Scientist: The binder covers a mostly helical, arginine-rich surface of a DUF3263 domain-containing protein from Microbacterium.

The target sequence is MTEELSEREREILALEARWPQHSGAKEQVIRVDLELAPARYYQLLGRLILTERALAHDPMLVRRLRRREEQSAERRVARSAGYRG

The starting minibinder, 69 residues long, is MKKKFKTLEEILTYLNYLEYKGSDESEEYKNALKQAKKRLKSKKPSKEDKKIIKKIKKEGFGKLFFLLN

Colleague: All structures and outcomes here are computed predictions, not measurements. Each mutant builds on the running best, and its changes carry forward only if it ranks higher.

Scientist: In the binder's tail, Phe65 lies against target Arg76, and Phe66 against Gly46 and Glu69. Judge F65K/F66P: does predicted binding drop?

Colleague: Yes, it drops. No reliable pose emerges, so blaming the missing rings is only an inference.

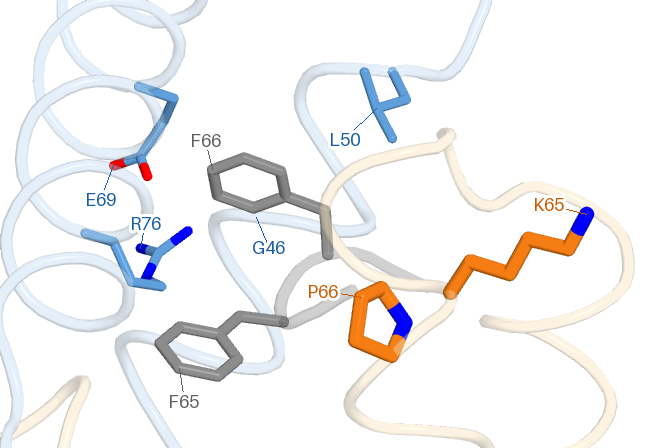
F65K/F66P overlaid on the earlier pose, with old side chains gray, new ones orange, and target Gly46, Glu69 and Arg76 blue. These views use one predicted model apiece and draw its polar contacts as dashes; the text counts only contacts that most of the models share.

Scientist: In the binder's first helix, Tyr20 contacts target Tyr42, Arg68 and Glu69, hydrogen-bonding to the last, while Lys21 touches target His22. Does Y20W/K21R leave binding intact?

Colleague: Yes, and predicted binding improves greatly, making this the running best. Trp20 keeps those neighbors, bonds through its backbone to Arg68, and reaches target Leu45, Ile49 and Leu65. Arg21 still touches His22. The larger ring probably fills a hydrophobic pocket better, though the changes come together.

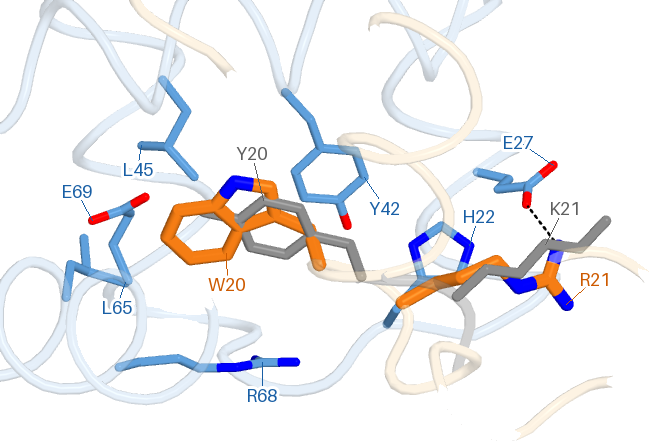
Y20W/K21R with target His22, Tyr42, Leu45, Leu65, Arg68 and Glu69.

Scientist: Binder Trp20 occupies that pocket, and the backbone of Gly62, in the tail, bonds to target Arg76. Does W20Y/G62P reduce binding?

Colleague: Yes, predicted binding falls steeply. The binder shifts, Tyr20 misses the aliphatic residues, and Pro62 only grazes target Ala73. The smaller ring, the stiffer tail or both could be responsible.

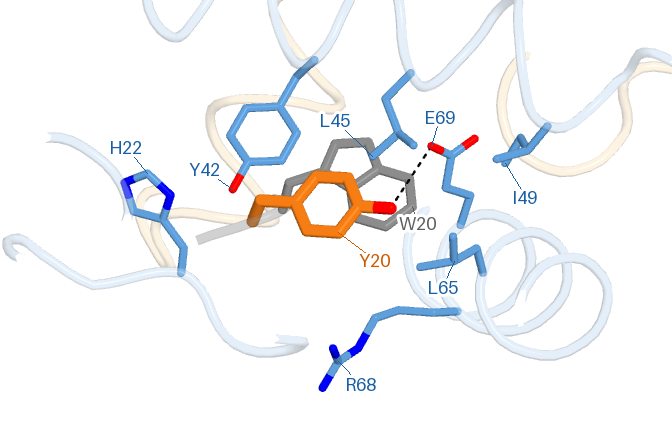
W20Y with target Tyr42, Leu45, Ile49 and Leu65.

Scientist: Binder Arg21 rests on target His22, while the terminal Asn69 skims target Gln43 and Arg47. Judge R21H/N69T: does predicted binding drop?

Colleague: Yes, sharply, and the binder cannot be placed reliably. Those modest old contacts don't explain it.

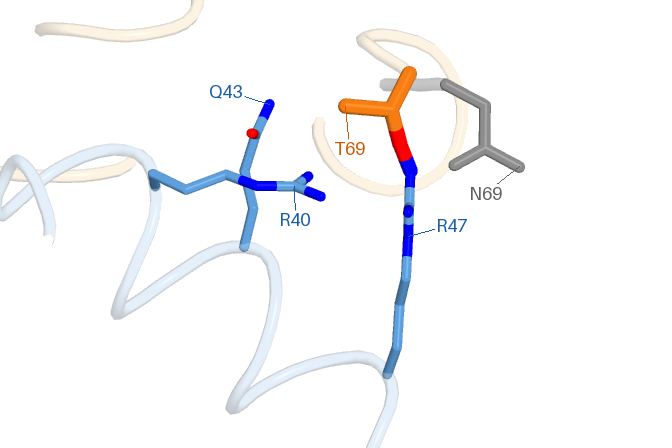
N69T with target Arg40, Gln43 and Arg47.

Scientist: Does R21K/E25N leave binding intact? Besides Arg21 at His22, it changes Glu25, in the loop between the binder's helices, which brushes target Arg79.

Colleague: Yes, predicted binding is essentially untouched. Lys21 keeps His22, and Asn25 hydrogen-bonds to Arg79 without evident benefit.

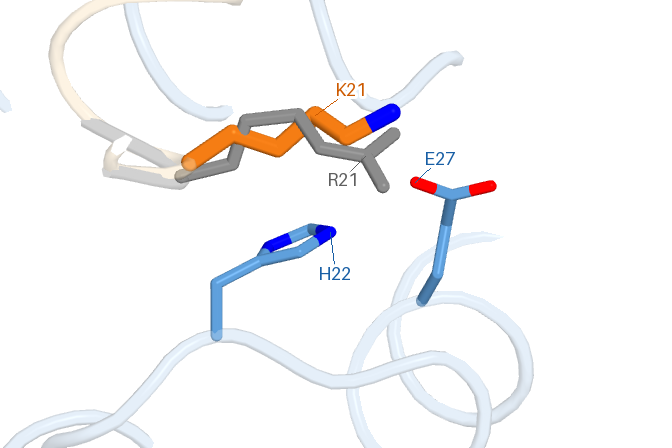
R21K with target His22 and Glu27.

Scientist: Binder Leu68 leans on target Gln43 and bonds through its backbone to Arg47. Does changing it alongside Arg21, as R21T/L68E, reduce binding?

Colleague: No, predicted binding holds. Thr21 touches target His22 and Tyr42, while Glu68 makes no lasting contact, suggesting the leucine is dispensable.

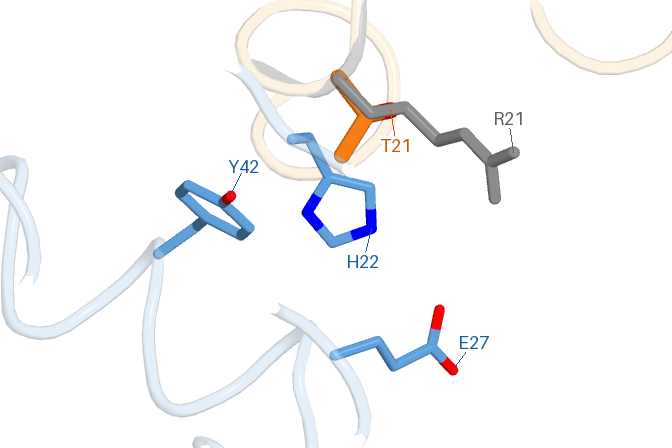
R21T with target His22, Glu27 and Tyr42.

Scientist: Thr13, in the binder's first helix, meets target Ala39; Leu33, in its second, meets target Arg79. Judge T13I/L33F: does predicted binding drop?

Colleague: No, it climbs, giving a new running best. Ile13 adds target Gln43 and Phe33 adds Ser80, although binder Lys37 loses contacts. Either larger nonpolar side chain may help by covering more surface.

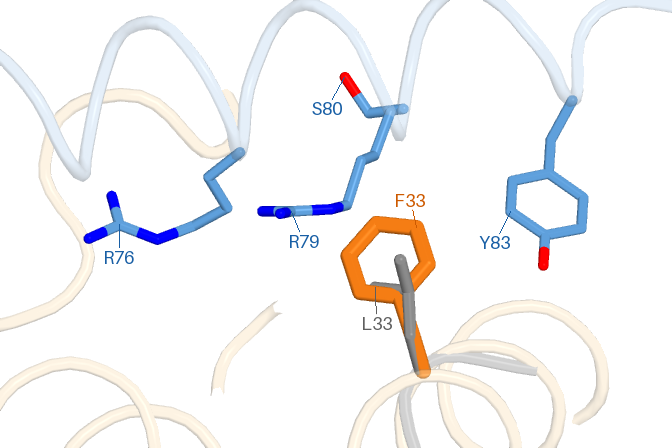
L33F with target Arg76, Arg79, Ser80 and Tyr83.

Scientist: Binder Tyr29 and Phe33 both press against target Arg79, and Phe33 also against Ser80. Does Y29F/F33L leave binding intact?

Colleague: No, it severely impairs predicted binding. Neither new residue stays in contact, suggesting the second helix relies on the hydroxyl at 29, the ring at 33, or both.

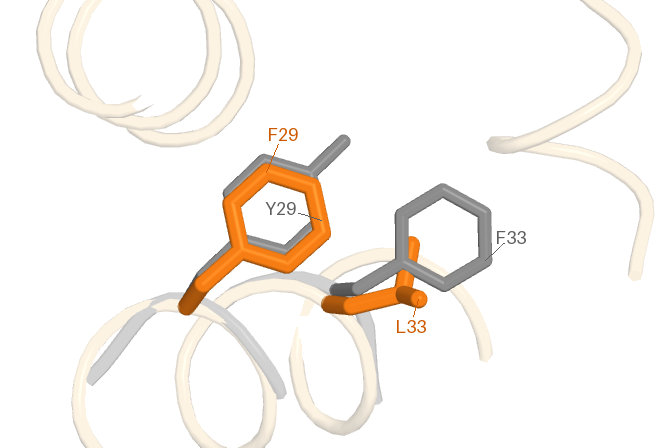
Y29F/F33L, with the old binder overlaid on the new pose.

Scientist: Binder Tyr17, in the first helix, hydrogen-bonds to target Glu27 and covers Pro38, Ala39 and Tyr42. Asn69's backbone now bonds to target Arg40. Does Y17N/N69H reduce binding?

Colleague: Yes, the predicted loss is large. Asn17 only skims Ala39 and Tyr42, as His69 does target Gln43 and Arg47. Asparagine seems too short to replace tyrosine, though His69 may contribute.

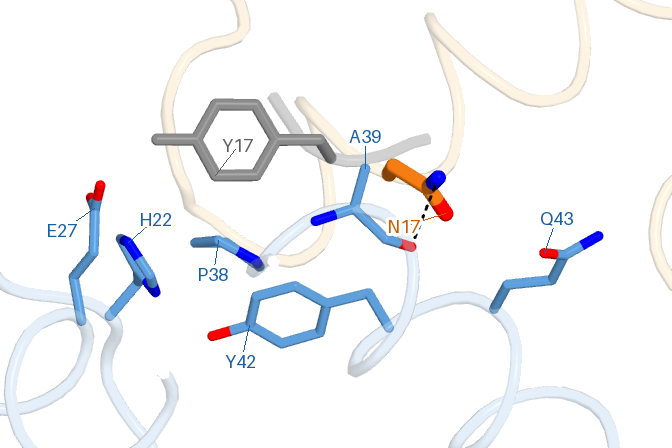
Y17N with target Glu27, Pro38, Ala39 and Tyr42.

Scientist: Binder Asn16 hydrogen-bonds to the backbone of target Tyr42, and Gly62 sits loosely by target Ala73, Arg76 and Val77. Judge N16V/G62P: does predicted binding drop?

Colleague: Yes, steeply. Val16, whose side chain cannot hydrogen-bond, disengages. Pro62 meets Val77 and makes a backbone bond to Arg76, but binder Phe61 loses its own. Either change could be costly.

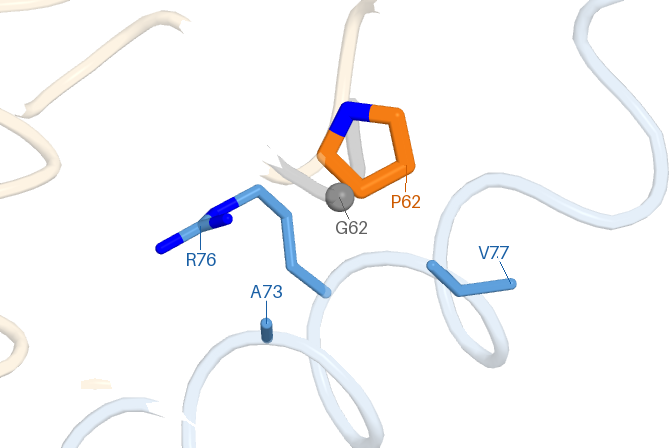
G62P with target Ala73, Arg76 and Val77.

Scientist: Does G62D/N69W leave binding intact? It replaces that same glycine and the binder asparagine bonded to target Arg40.

Colleague: No, it impairs predicted binding. Asp62 remains loose, and Trp69 engages target Gln43 and Arg47. Binder Phe65, however, leaves target Gly46, Leu50 and Glu69, so the tail may settle less well.

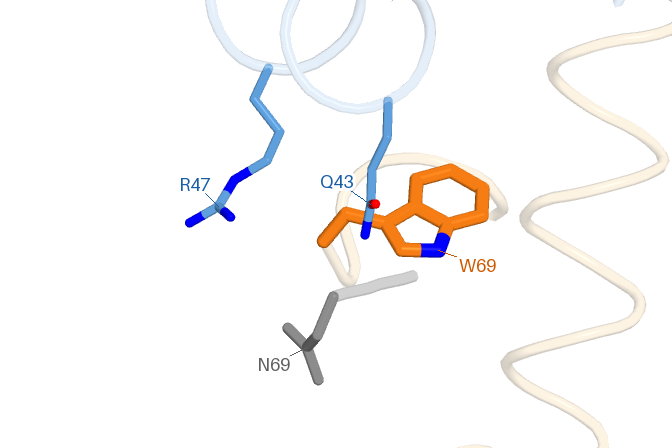
N69W with target Gln43 and Arg47.

Scientist: Binder Lys37, in the second helix, touches target Tyr83, and Phe61 covers target Arg76 and Ser80. Does K37M/F61L reduce binding?

Colleague: No, it increases predicted binding and becomes the running best. Met37 spans Ser80 and Tyr83, Leu61 retains the packing and backbone bond with Arg76, and binder Lys34 reaches Tyr83. Uncharged methionine may suit that patch, or the smaller leucine may let it settle.

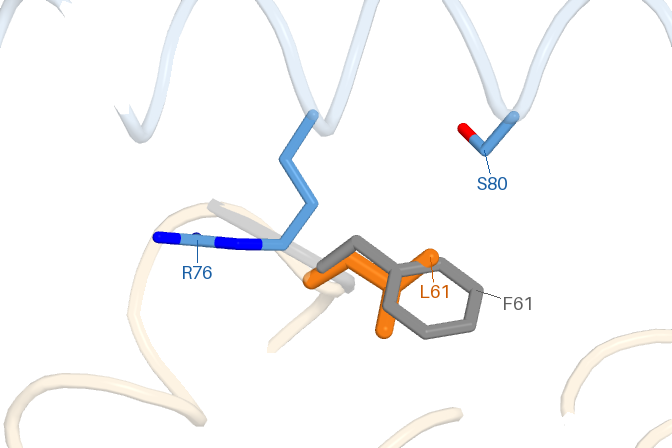
F61L with target Arg76 and Ser80.

Scientist: Binder Glu19 touches target Ser72 and forms a salt bridge with Arg76, but sits near the like-charged Glu69. Binder Asn69's backbone now bonds to target Arg47. Judge E19L/N69D: does predicted binding drop?

Colleague: Yes, greatly. Leu19 keeps only Ser72, while Asp69 keeps the backbone bond. Losing the bridge plausibly outweighs relieving the repulsion, though neither change is isolated.

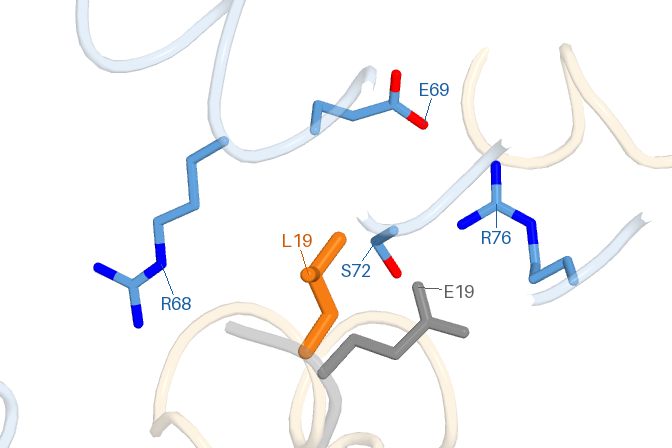
E19L with target Glu69, Ser72 and Arg76.

Scientist: Binder Arg21 touches target His22, and Lys30, in the second helix, grazes target Arg79. Does R21E/K30D leave binding intact?

Colleague: Yes, predicted binding is about the same. Glu21 keeps His22 despite nearing target Glu27, and Asp30 hydrogen-bonds to target Tyr83. Neither positive charge appears essential.

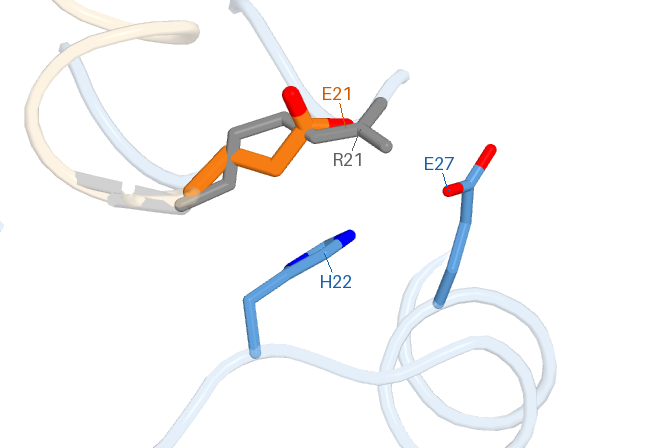
R21E with target His22 and Glu27.

Scientist: Binder Trp20 fills its pocket, while Phe66 now lacks a stable partner. Does W20R/F66L reduce binding?

Colleague: Yes, predicted binding plunges, leaving no dependable pose. A charged arginine probably suits the hydrophobic pocket poorly, although Leu66 cannot be cleared.

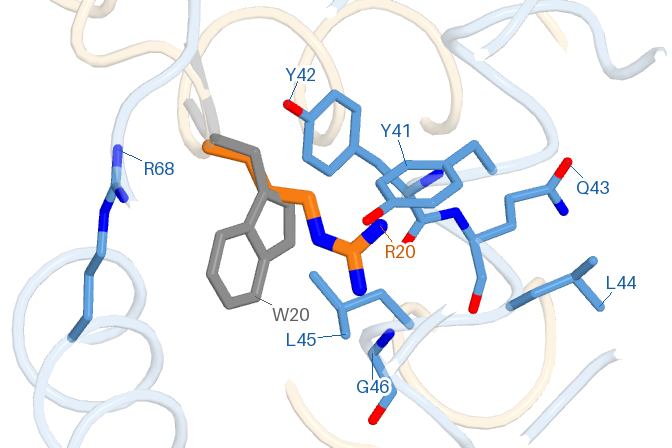
W20R overlaid on the earlier pose, with target Tyr42, Leu45 and Arg68.

Scientist: Binder Lys41 bonds to the backbones of target Tyr83 and Arg84 and touches Gly85; binder Phe66 remains free. Judge K41S/F66Y: does predicted binding drop?

Colleague: No, it holds steady. Ser41 lets go, while Tyr66 meets target Leu50 and bonds through its backbone to Arg47. The lysine's contacts may be minor or compensated.

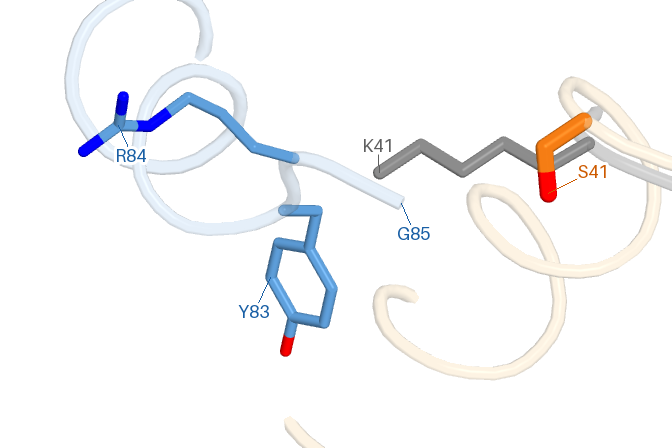
K41S with target Tyr83, Arg84 and Gly85.

Scientist: Binder Phe33 now nestles among target Arg76, Arg79, Ser80 and Tyr83, with Arg21 still at His22. Does R21Q/F33Y leave binding intact?

Colleague: No, predicted binding suffers badly. Gln21 keeps His22. Tyr33 bonds to the backbones of Arg79 and Ser80 but packs only against Arg79. Since position 21 tolerates several replacements, the added hydroxyl is the likelier cause.

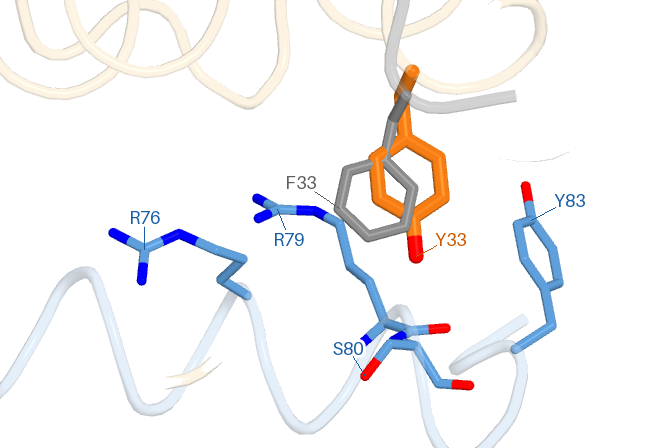
F33Y with target Arg76, Arg79, Ser80 and Tyr83.

Scientist: Binder Glu25 now forms a salt bridge with target Arg79, and Lys41 holds the target's end. Does E25F/K41I reduce binding?

Colleague: No, predicted binding holds. Phe25 lies against target Arg75 and Ile41 loses contact, again suggesting the lysine is optional.

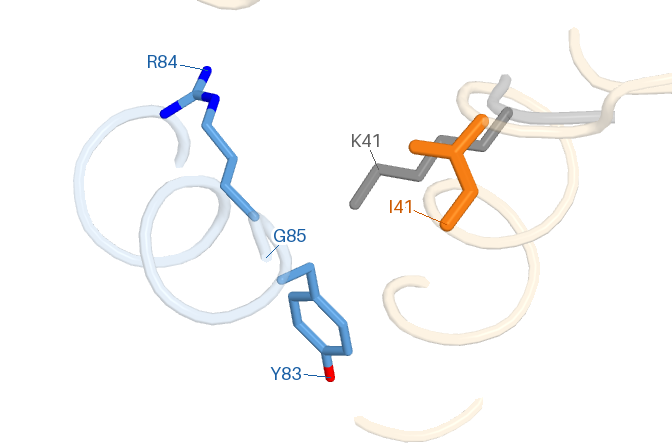
K41I with target Tyr83, Arg84 and Gly85.

Scientist: Asp24, in the binder's connecting loop, pairs with target Arg75 and bonds through its backbone to Arg79; Arg21 touches His22. Judge R21V/D24A: does predicted binding drop?

Colleague: No, it stays level. Val21 touches target His22 and Tyr42, and Ala24 keeps the backbone bond, so the salt bridge seems expendable.

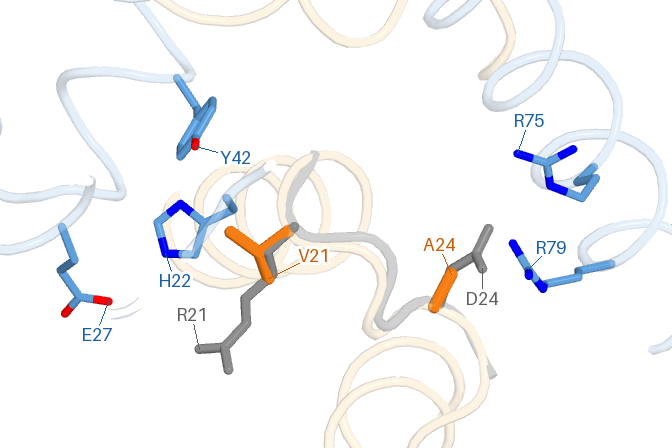
R21V/D24A with target His22, Tyr42, Arg75 and Arg79.

Scientist: Which design is best overall?

Colleague: The one carrying T13I/Y20W/K21R/L33F/K37M/F61L, which ranks far above the start and has a confidently predicted interface.

Its sequence is MKKKFKTLEEILIYLNYLEWRGSDESEEYKNAFKQAMKRLKSKKPSKEDKKIIKKIKKEGLGKLFFLLN

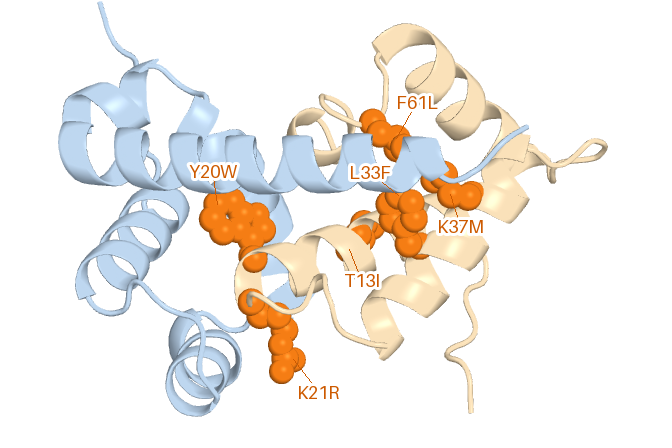
The final complex, with the target pale blue, the binder pale orange and side chains differing from the start as orange spheres.

Scientist: What does this target want from a binder?

Colleague: The predictions favor tryptophan at binder position 20, against target Leu45, Ile49 and Leu65, and phenylalanine at 33, among target Arg76, Arg79, Ser80 and Tyr83. Nonpolar Ile13, Met37 and Leu61 accompany the binder's gains. They also favor keeping the first helix's polar links: Asn16 to the backbone of target Tyr42, Tyr17 to target Glu27, and Glu19 to target Arg76.

Binder positions 21, 24, 25 and 41 appear more forgiving. The predictions discourage a smaller or charged residue at 20, leucine or tyrosine at 33, and replacing binder Tyr29, Gly62, Phe65 or Asn69. Because every mutant pairs changes, each single-position preference remains an inference.